# A helical minibinder on the surface of POP5

The starting design was an 86-residue minibinder that laid its second and third helices against ribonuclease P/MRP protein subunit POP5 from Eremoneura.

Target sequence: MVRIKNRYIAVQIVPYTPTNTLRINDHTLSKCLLQNVEKYHGVYGLGLIENGFRVKYCNDRTKTAIIRCLHRGQKFISSVLPLITLIGDVRAKFRTLYIGATIIQCNKFIIKHQKQFLDKAMGQMASAKERQDLFKRVMEFDMDR

Starting binder sequence: SEAEEENRRRLAEIKRKLDEIEELSEDESEEGLEERYNEIMELAMDIFALLGEMALISPELAAALLAILDQRLEKTEKAIEEVENQ

Modelled complex:
Amino acid sequence: MVRIKNRYIAVQIVPYTPTNTLRINDHTLSKCLLQNVEKYHGVYGLGLIENGFRVKYCNDRTKTAIIRCLHRGQKFISSVLPLITLIGDVRAKFRTLYIGATIIQCNKFIIKHQKQFLDKAMGQMASAKERQDLFKRVMEFDMDR
Amino acid sequence: SEAEEENRRRLAEIKRKLDEIEELSEDESEEGLEERYNEIMELAMDIFALLGEMALISPELAAALLAILDQRLEKTEKAIEEVENQ
Repeated sequence: MVRIKNRYIAVQIVPYTPTNTLRINDHTLSKCLLQNVEKYHGVYGLGLIENGFRVKYCNDRTKTAIIRCLHRGQKFISSVLPLITLIGDVRAKFRTLYIGATIIQCNKFIIKHQKQFLDKAMGQMASAKERQDLFKRVMEFDMDR
Repeated sequence: SEAEEENRRRLAEIKRKLDEIEELSEDESEEGLEERYNEIMELAMDIFALLGEMALISPELAAALLAILDQRLEKTEKAIEEVENQ
């Protein structure tokens, strides 16, 4: 008996304009993806991905998400992602960040990516000593728990 | 000011999520272990997003909170690494 295998796709949503009118959630992304799979692959493609498809993580601040699908359905989603130019009423595109067999692998990639960005931004402004002094103040002031 | 109020809201949200990470990390039961690790990492991803916004206004505070987050994730990161190496 063949064991069912999942795939997890980490994506970045990028609005074409820098305006902040785009809002995303599980429903918005699910609707967008399923409609586009049907558009480009027909009812056949939709039927193959409908079971096992789910948005597992969605962060509207960073416009990142993790999509679960069955392994055999992945190609239908992966082929559609670069073709999408509209999410709801807002012009936007998907950028695939990572594809993995577990959600933990996707989480690790997103954390690594965001930490690198944050380290670069902070490294331009403070020495290690200044970071230690600030750490002591925050630990004393706000982290009594 | 409006900027101070936004930083207060971000800080409060970060503190709540850091507390949730610590609570989940202190749970030593083997039942639901993988799900607990996933919850911790999702909270961490949310905190990183908030730190990115905070760094634009108060990079020093963001750096301090990042250090706290790294400390609270240490046990989980080691546990995940051990599983992956086996």

Binder helix 2 ran through the middle of the site. Its M41, M45 and F48 lay along a target helix from I104 to L118, and its D46 hydrogen-bonded to Y57 and N59 on a target strand. Binder E13 and E53 formed salt bridges with R61 in a target loop, while helix 3 reached target M122, L134 and V138.

All structures here were computed, so every effect on binding is a prediction and not a measurement. Each round mutated the working design, meaning the best design up to that point, and was judged against it.

## The margins of helices 1 and 3

Round 1 tested R72V, and the verdict was a predicted loss in binding. Neither side chain held a steady contact with POP5. Elsewhere, binder L73 gained packing against target I111, and binder E77 replaced E84 as the salt-bridge partner of target K108. These shifts did not clearly explain the loss, though valine's poor fit to helices may have contributed.

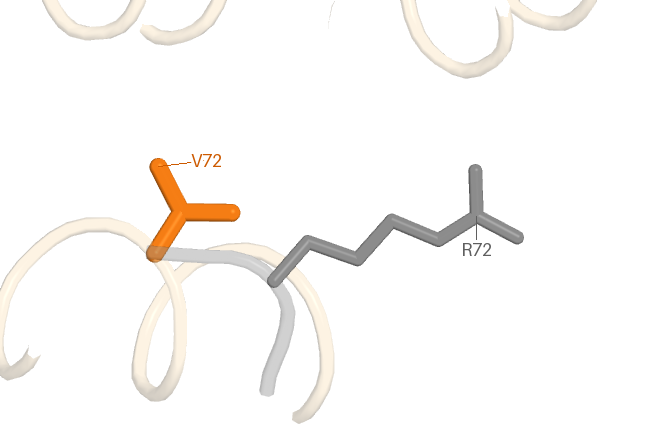
R72V, with the old binder laid onto the new pose, the old side chain gray and the new one orange; target residues, blue in close-ups, are too distant to appear. Each close-up shows one of several predicted models, with close polar atoms joined by dashes; the description keeps to bonds found in a majority of the models.

In round 2, L18F appeared detrimental to predicted binding. Binder position 18 had no lasting target contact before or after, yet binder I68 lost its packing against target F135. The larger ring may have disturbed how the binder's own helices fitted together.

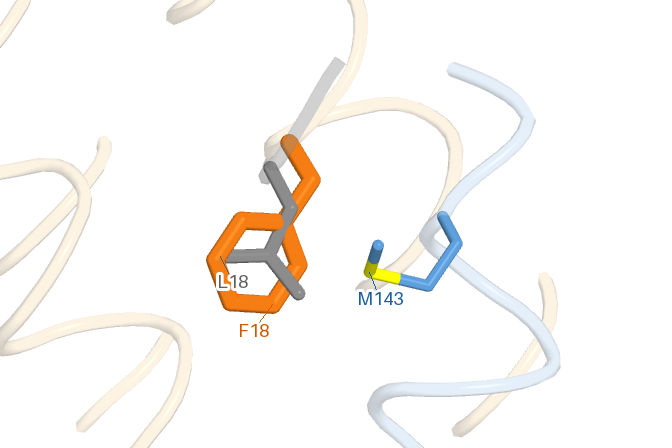
L18F, shown with target M143.

## Helix 2 beside the target's strand and loop

Round 3 combined E42L and E53L, which greatly hindered modelled binding. Binder E42 had rested against target Y57, and E53 had paired with target R61. The mutant could not be placed reliably, so its contacts were unknown. Leucine cannot form a salt bridge, which made E53L a plausible cause, but the two mutations were not separated.

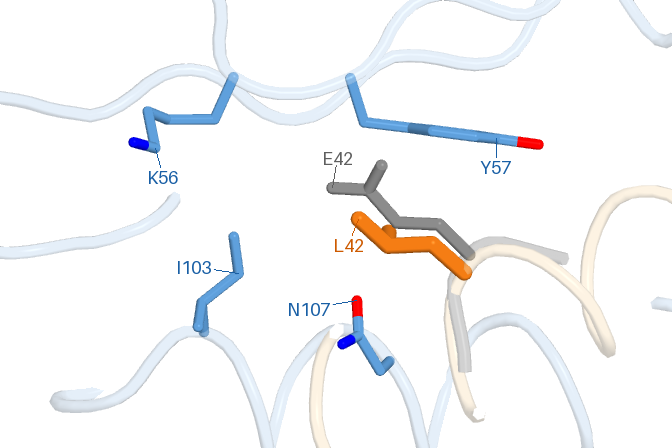
E42L, shown with target K56, Y57, I103 and N107.

For E22D with D46G, in round 4, the computed verdict was a severely impaired binder. No trustworthy pose emerged. Binder E22 had made no steady target contact, whereas D46 had hydrogen-bonded to target Y57 and N59. Glycine removes that carboxylate and tends to loosen helices, so D46G seemed the likelier cause.

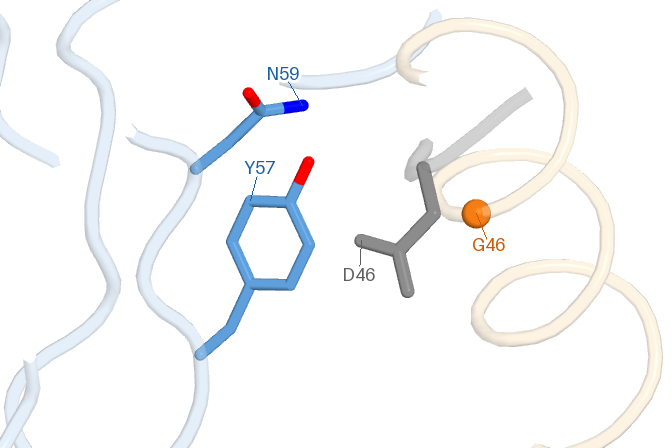
D46G, shown with target Y57 and N59.

## Along the target's helices

In round 5, L11V with E84G appeared harmful to predicted binding. Binder position 11 lost its faint contact with target D142, and position 84 its salt bridge with target K108. Binder Y37 replaced I80 against target I104, and binder L65 met target V138. The lost charge pair or less stable helices might have outweighed that new packing.

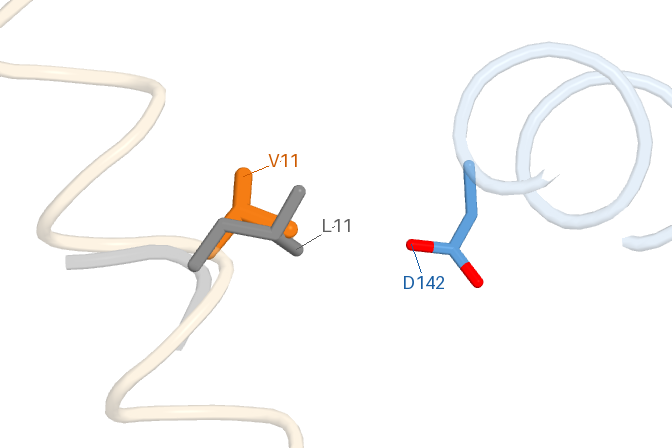
L11V, shown with target D142.

Round 6 brought M45V and L66I, which were predicted to hinder binding sharply. Binder M45 had nestled among target Y57, N107, I110 and I111, and L66 had leaned on target L118. The mutant had no dependable pose. Valine lacks methionine's reach, and both new residues branch close to the backbone, so hydrophobicity alone was probably not enough.

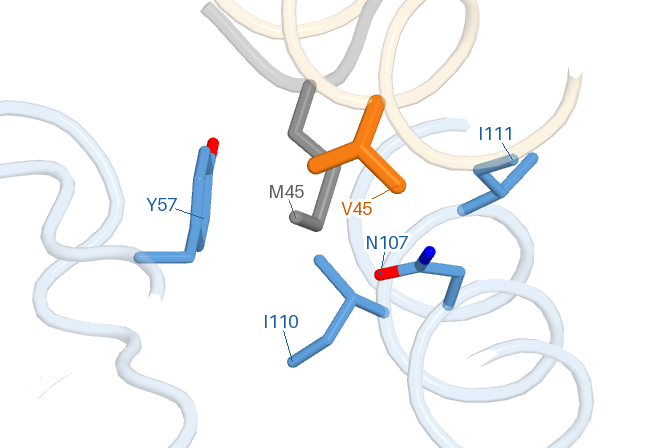
M45V, shown with target Y57, N107, I110 and I111.

Round 7 paired F48Y with E53R, and the verdict was a much weaker predicted binder. Binder F48 had covered target I111, Q114, K115 and L118, and E53 had bridged to target R61. The new arrangement was too uncertain to read. Placing a positive charge beside that arginine could have caused repulsion, although this round could not apportion the loss.

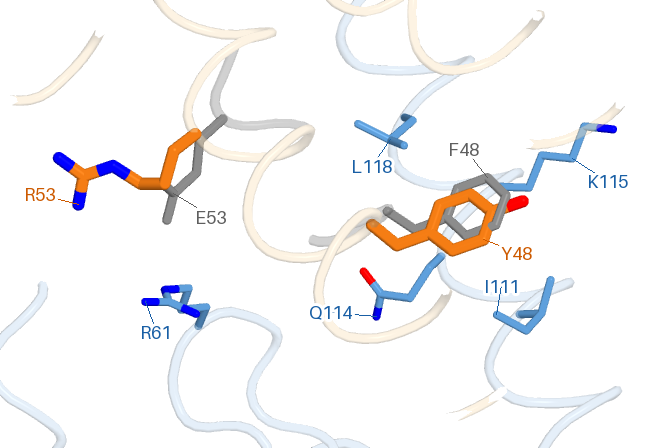
F48Y and E53R, shown with target R61, I111, Q114, K115 and L118.

In round 8, L18V with L65F appeared strongly detrimental to modelled binding. Neither binder leucine had steadily touched the target, yet the mutant found no convincing placement. The contacts offered no explanation, though disturbed packing within the binder was possible. The starting sequence remained the working design.

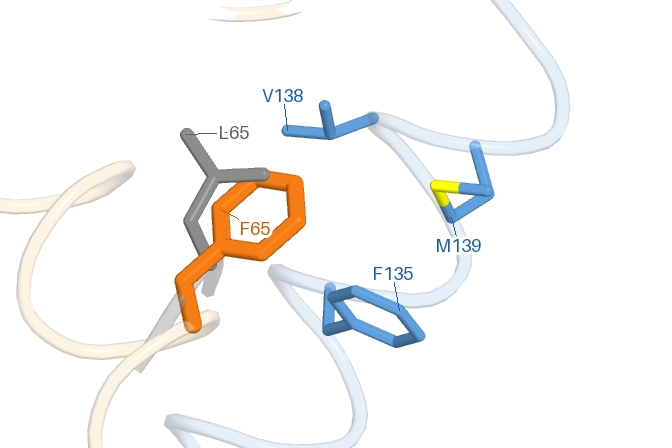
L65F, shown with target F135, V138 and M139.

Round 9 introduced L66K, which helped predicted binding. The lysine kept leucine's contact with target L118. Binder M45 gained a backbone hydrogen bond to target Q114, while binder A64 and I68 lost contact with target L134 and F135, respectively. Lysine may have suited this spot because its hydrocarbon stem can pack while its charged tip lies near acidic target D119. L66K was carried forward.

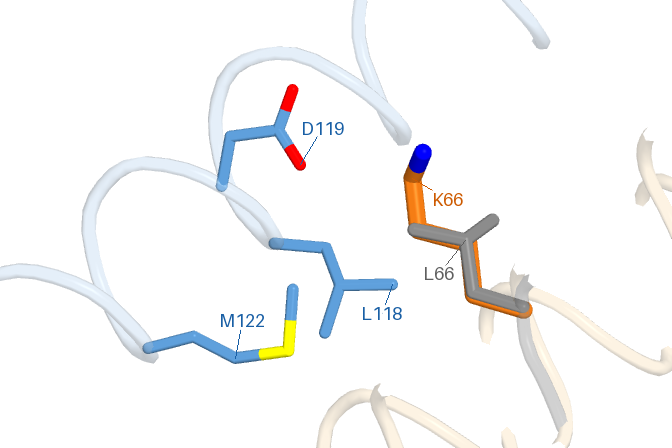
L66K, with the old binder laid onto the new pose, shown with target L118, D119 and M122.

## The middle of helix 2 and the start of helix 3

For E42D, in round 10, the computed verdict was an impaired binder. Aspartate still touched target Y57, but binder N38 lost its hydrogen bond to target N107, M41 its packing against target K108, and E77 a salt bridge to target K115. Since the charge was unchanged, the shorter reach or aspartate's weaker preference for helices probably mattered.

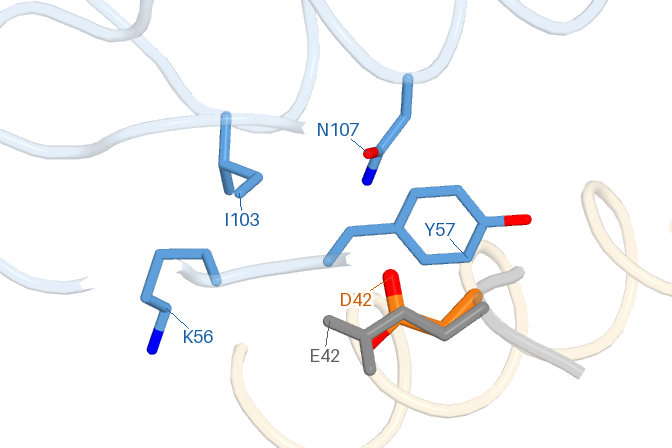
E42D, shown with target K56, Y57, I103 and N107.

In round 11, P59W appeared highly detrimental to predicted binding. Tryptophan kept proline's contact with target M125 and added L134, while binder A63 gained packing against target M122. These gains did not explain the outcome. Proline may have helped define the start of helix 3, a role that extra contact would not replace.

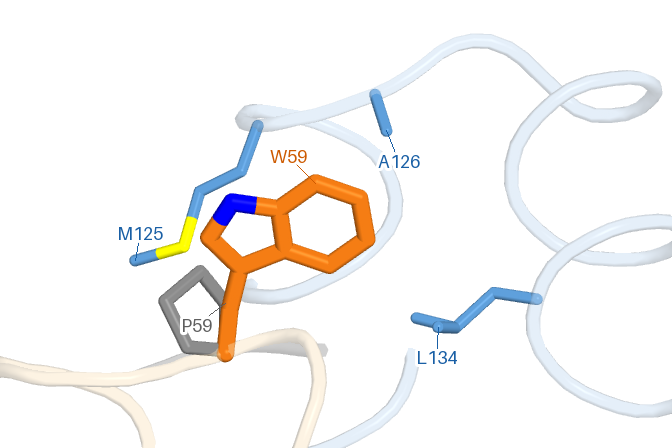
P59W, with the old binder laid onto the new pose, shown with target M125, A126 and L134.

Round 12 joined E42M with F48Y, and the pair helped modelled binding. Binder M42 retained target Y57 and also reached I103, plausibly because a flexible, nonpolar chain suited that patch. Binder Y48 kept phenylalanine's contacts with target I111, Q114, K115 and L118. Neither mutation could claim the gain alone, but tyrosine's acceptance here pointed toward E53R as the trouble in round 7. Both entered the working design.

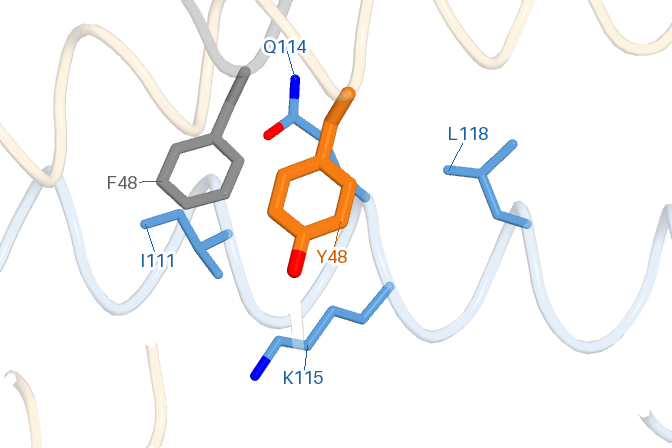
F48Y, shown with target I111, Q114, K115 and L118.

Round 13 tried D46L with E77D, and the verdict was a large predicted loss. Binder L46 only grazed target Y57 and N59, where aspartate had hydrogen-bonded, and D77 did not keep the salt bridge to target K115. Hydrogen bonds to target N107 and Q114 also vanished. Together with round 4, this suggested that position 46 needed its polar group, though neither round isolated it.

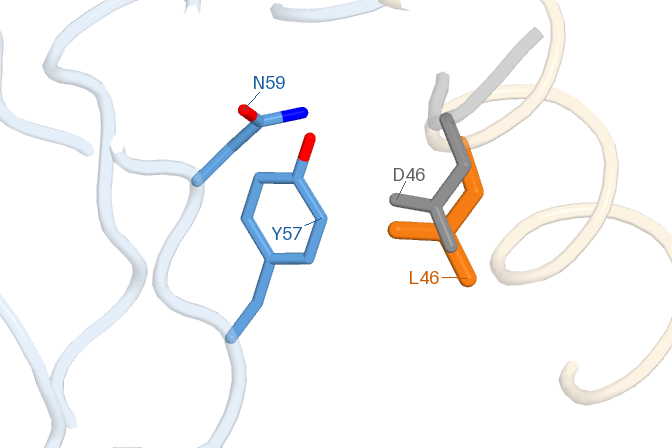
D46L, shown with target Y57 and N59.

In round 14, M45F with A63L appeared very damaging to computed binding. Binder F45 retained methionine's packing partners but lost the backbone hydrogen bond to target Q114, while L63 added target R131 to M122. Despite some gains elsewhere, binder M41 came away from target I104 and K108, and M42 from target I103. The added bulk may have pushed helix 2 out of its close fit.

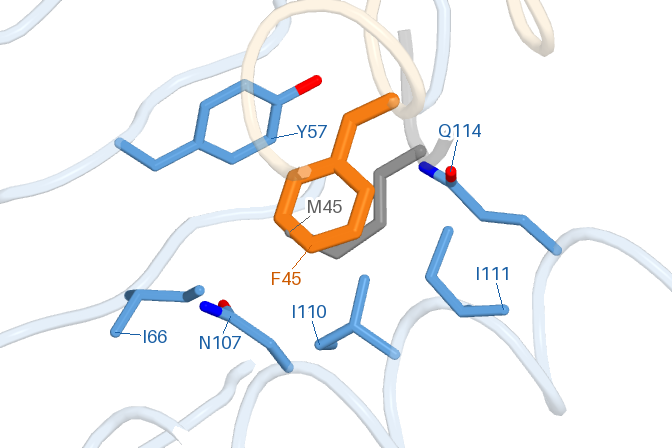
M45F, shown with target Y57, I66, N107, I110, I111 and Q114.

## The ends of helix 2 and the target's last helix

Round 15 brought N38T and A55I, which greatly helped predicted binding. Binder T38 stayed against target I103 but gave up the hydrogen bond to N107. Where binder A55 had only brushed target M122, isoleucine settled against both A121 and M122. Binder L73 also gained target I111. Fuller hydrophobic coverage was a plausible reason, although the credit belonged to the pair. Both mutations were kept.

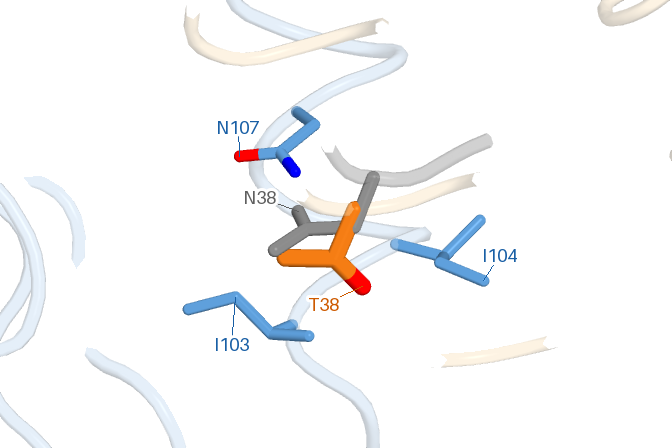
N38T, shown with target I103, I104 and N107.

For L61V with A64G, in round 16, the predicted verdict was a roughly equivalent binder. Binder position 61 lost a marginal contact with target V138, and position 64 stopped packing against target L134 and V138. Those contacts therefore seemed to contribute little here. The working design stayed as it was.

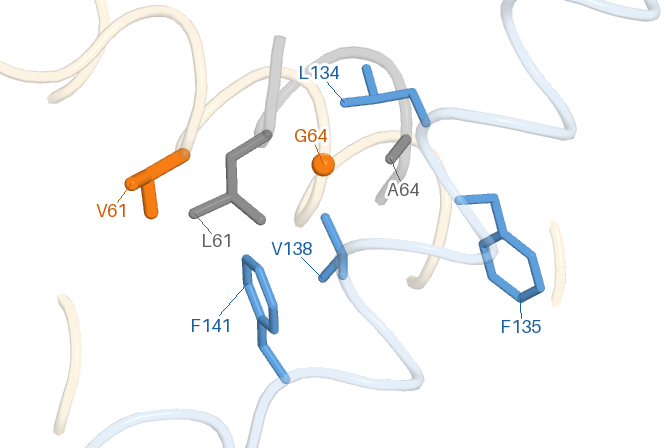
A64G and L61V, shown with target L134, F135, V138 and F141.

## The central face and its charged rim

In round 17, M41R with E60V appeared detrimental to modelled binding. Binder R41 kept target I104 and N107 but lost K108 and I111. Binder V60 packed more fully against target L134, M42 reached target K56, and E77 paired with target K108. Arginine may have been a poor match for a hydrophobic patch bordered by lysine, though it was not tested alone.

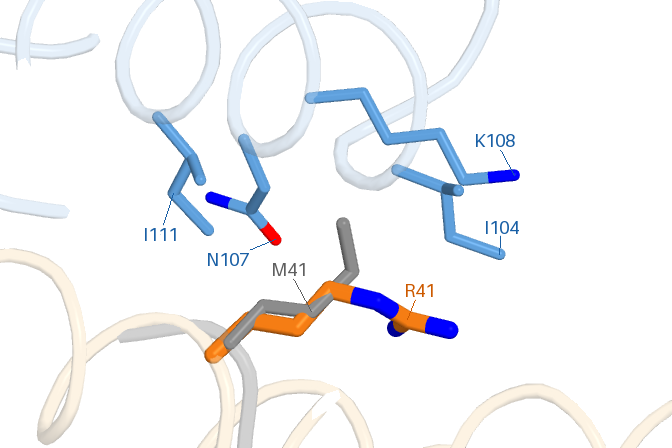
M41R, shown with target I104, N107, K108 and I111.

Round 18 combined A49T and K66T, which strongly hindered predicted binding. Binder A49 had scarcely met the target, whereas T49 hydrogen-bonded to target N59 and Q114 and pressed against R61 and T62. Meanwhile, binder D46 lost its bond to target N59. Binder K66 had by then been touching target K115, L118 and M122 and forming a salt bridge with D119, but T66 kept only M122. Crowding at position 49, lost reach at 66, or both could have been responsible.

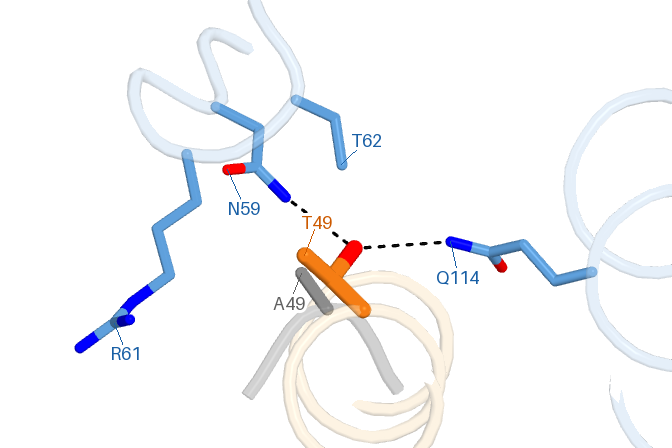
A49T, shown with target N59, R61, T62 and Q114.

Round 19 tested E77L, and the verdict was about the same predicted binding. The salt bridge to target K115 gave way to a glancing contact, and binder A49 gained packing against target R61. Exposed charge pairs often add little because water competes for them, which may have applied here. The mutation was not kept.

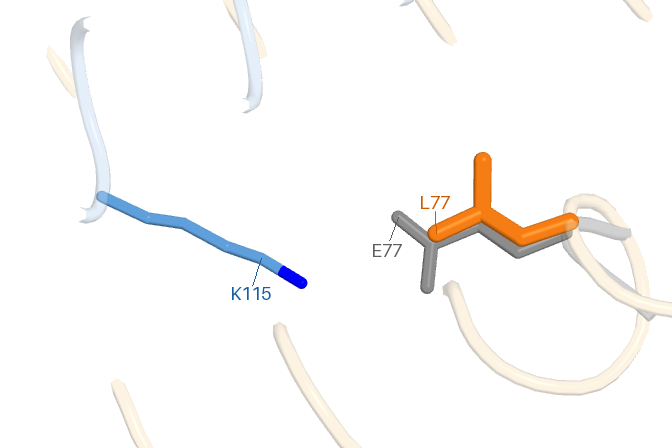
E77L, with the old binder laid onto the new pose, shown with target K115.

## The whole interface

The best design overall came from round 15 and carried N38T, E42M, F48Y, A55I and L66K. It was predicted to bind far better than the start, and its interface was modelled with confidence.

Final binder sequence: SEAEEENRRRLAEIKRKLDEIEELSEDESEEGLEERYTEIMMLAMDIYALLGEMILISPELAAALKAILDQRLEKTEKAIEEVENQ

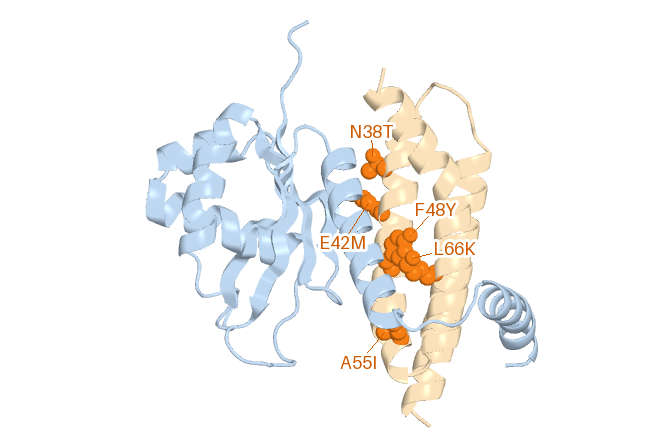
The final complex, with the target pale blue, the binder pale orange and the side chains that differ from the start as orange spheres.

The predictions favored a long, mostly nonpolar face on binder helix 2. Flexible methionines at 41, 42 and 45 covered target Y57 and the helix from I103 to I111, and an aromatic ring at 48 extended that cover to target L118. Threonine at 38 and isoleucine at 55, favored as a pair, met target I103 at one end and A121 and M122 at the other.

Around that face, the predictions favored matched polar groups: aspartate at binder 46 for target Y57 and N59, glutamate at 53 for target R61, and lysine at 66 beside target L118 and D119. Of these, only the lysine was supported by a single mutation.

The predictions argued against aspartate at binder 42, tryptophan at 59, phenylalanine at 18 and valine at 72, even though the last two made no steady target contact. Less certainly, paired mutations warned against positive charge at 41 or 53, a short or bulky replacement at 45, loss of the polar group at 46, and threonine at 49 or 66. Side chains that fitted without displacing their neighbors' contacts seemed to count for more than added contact alone.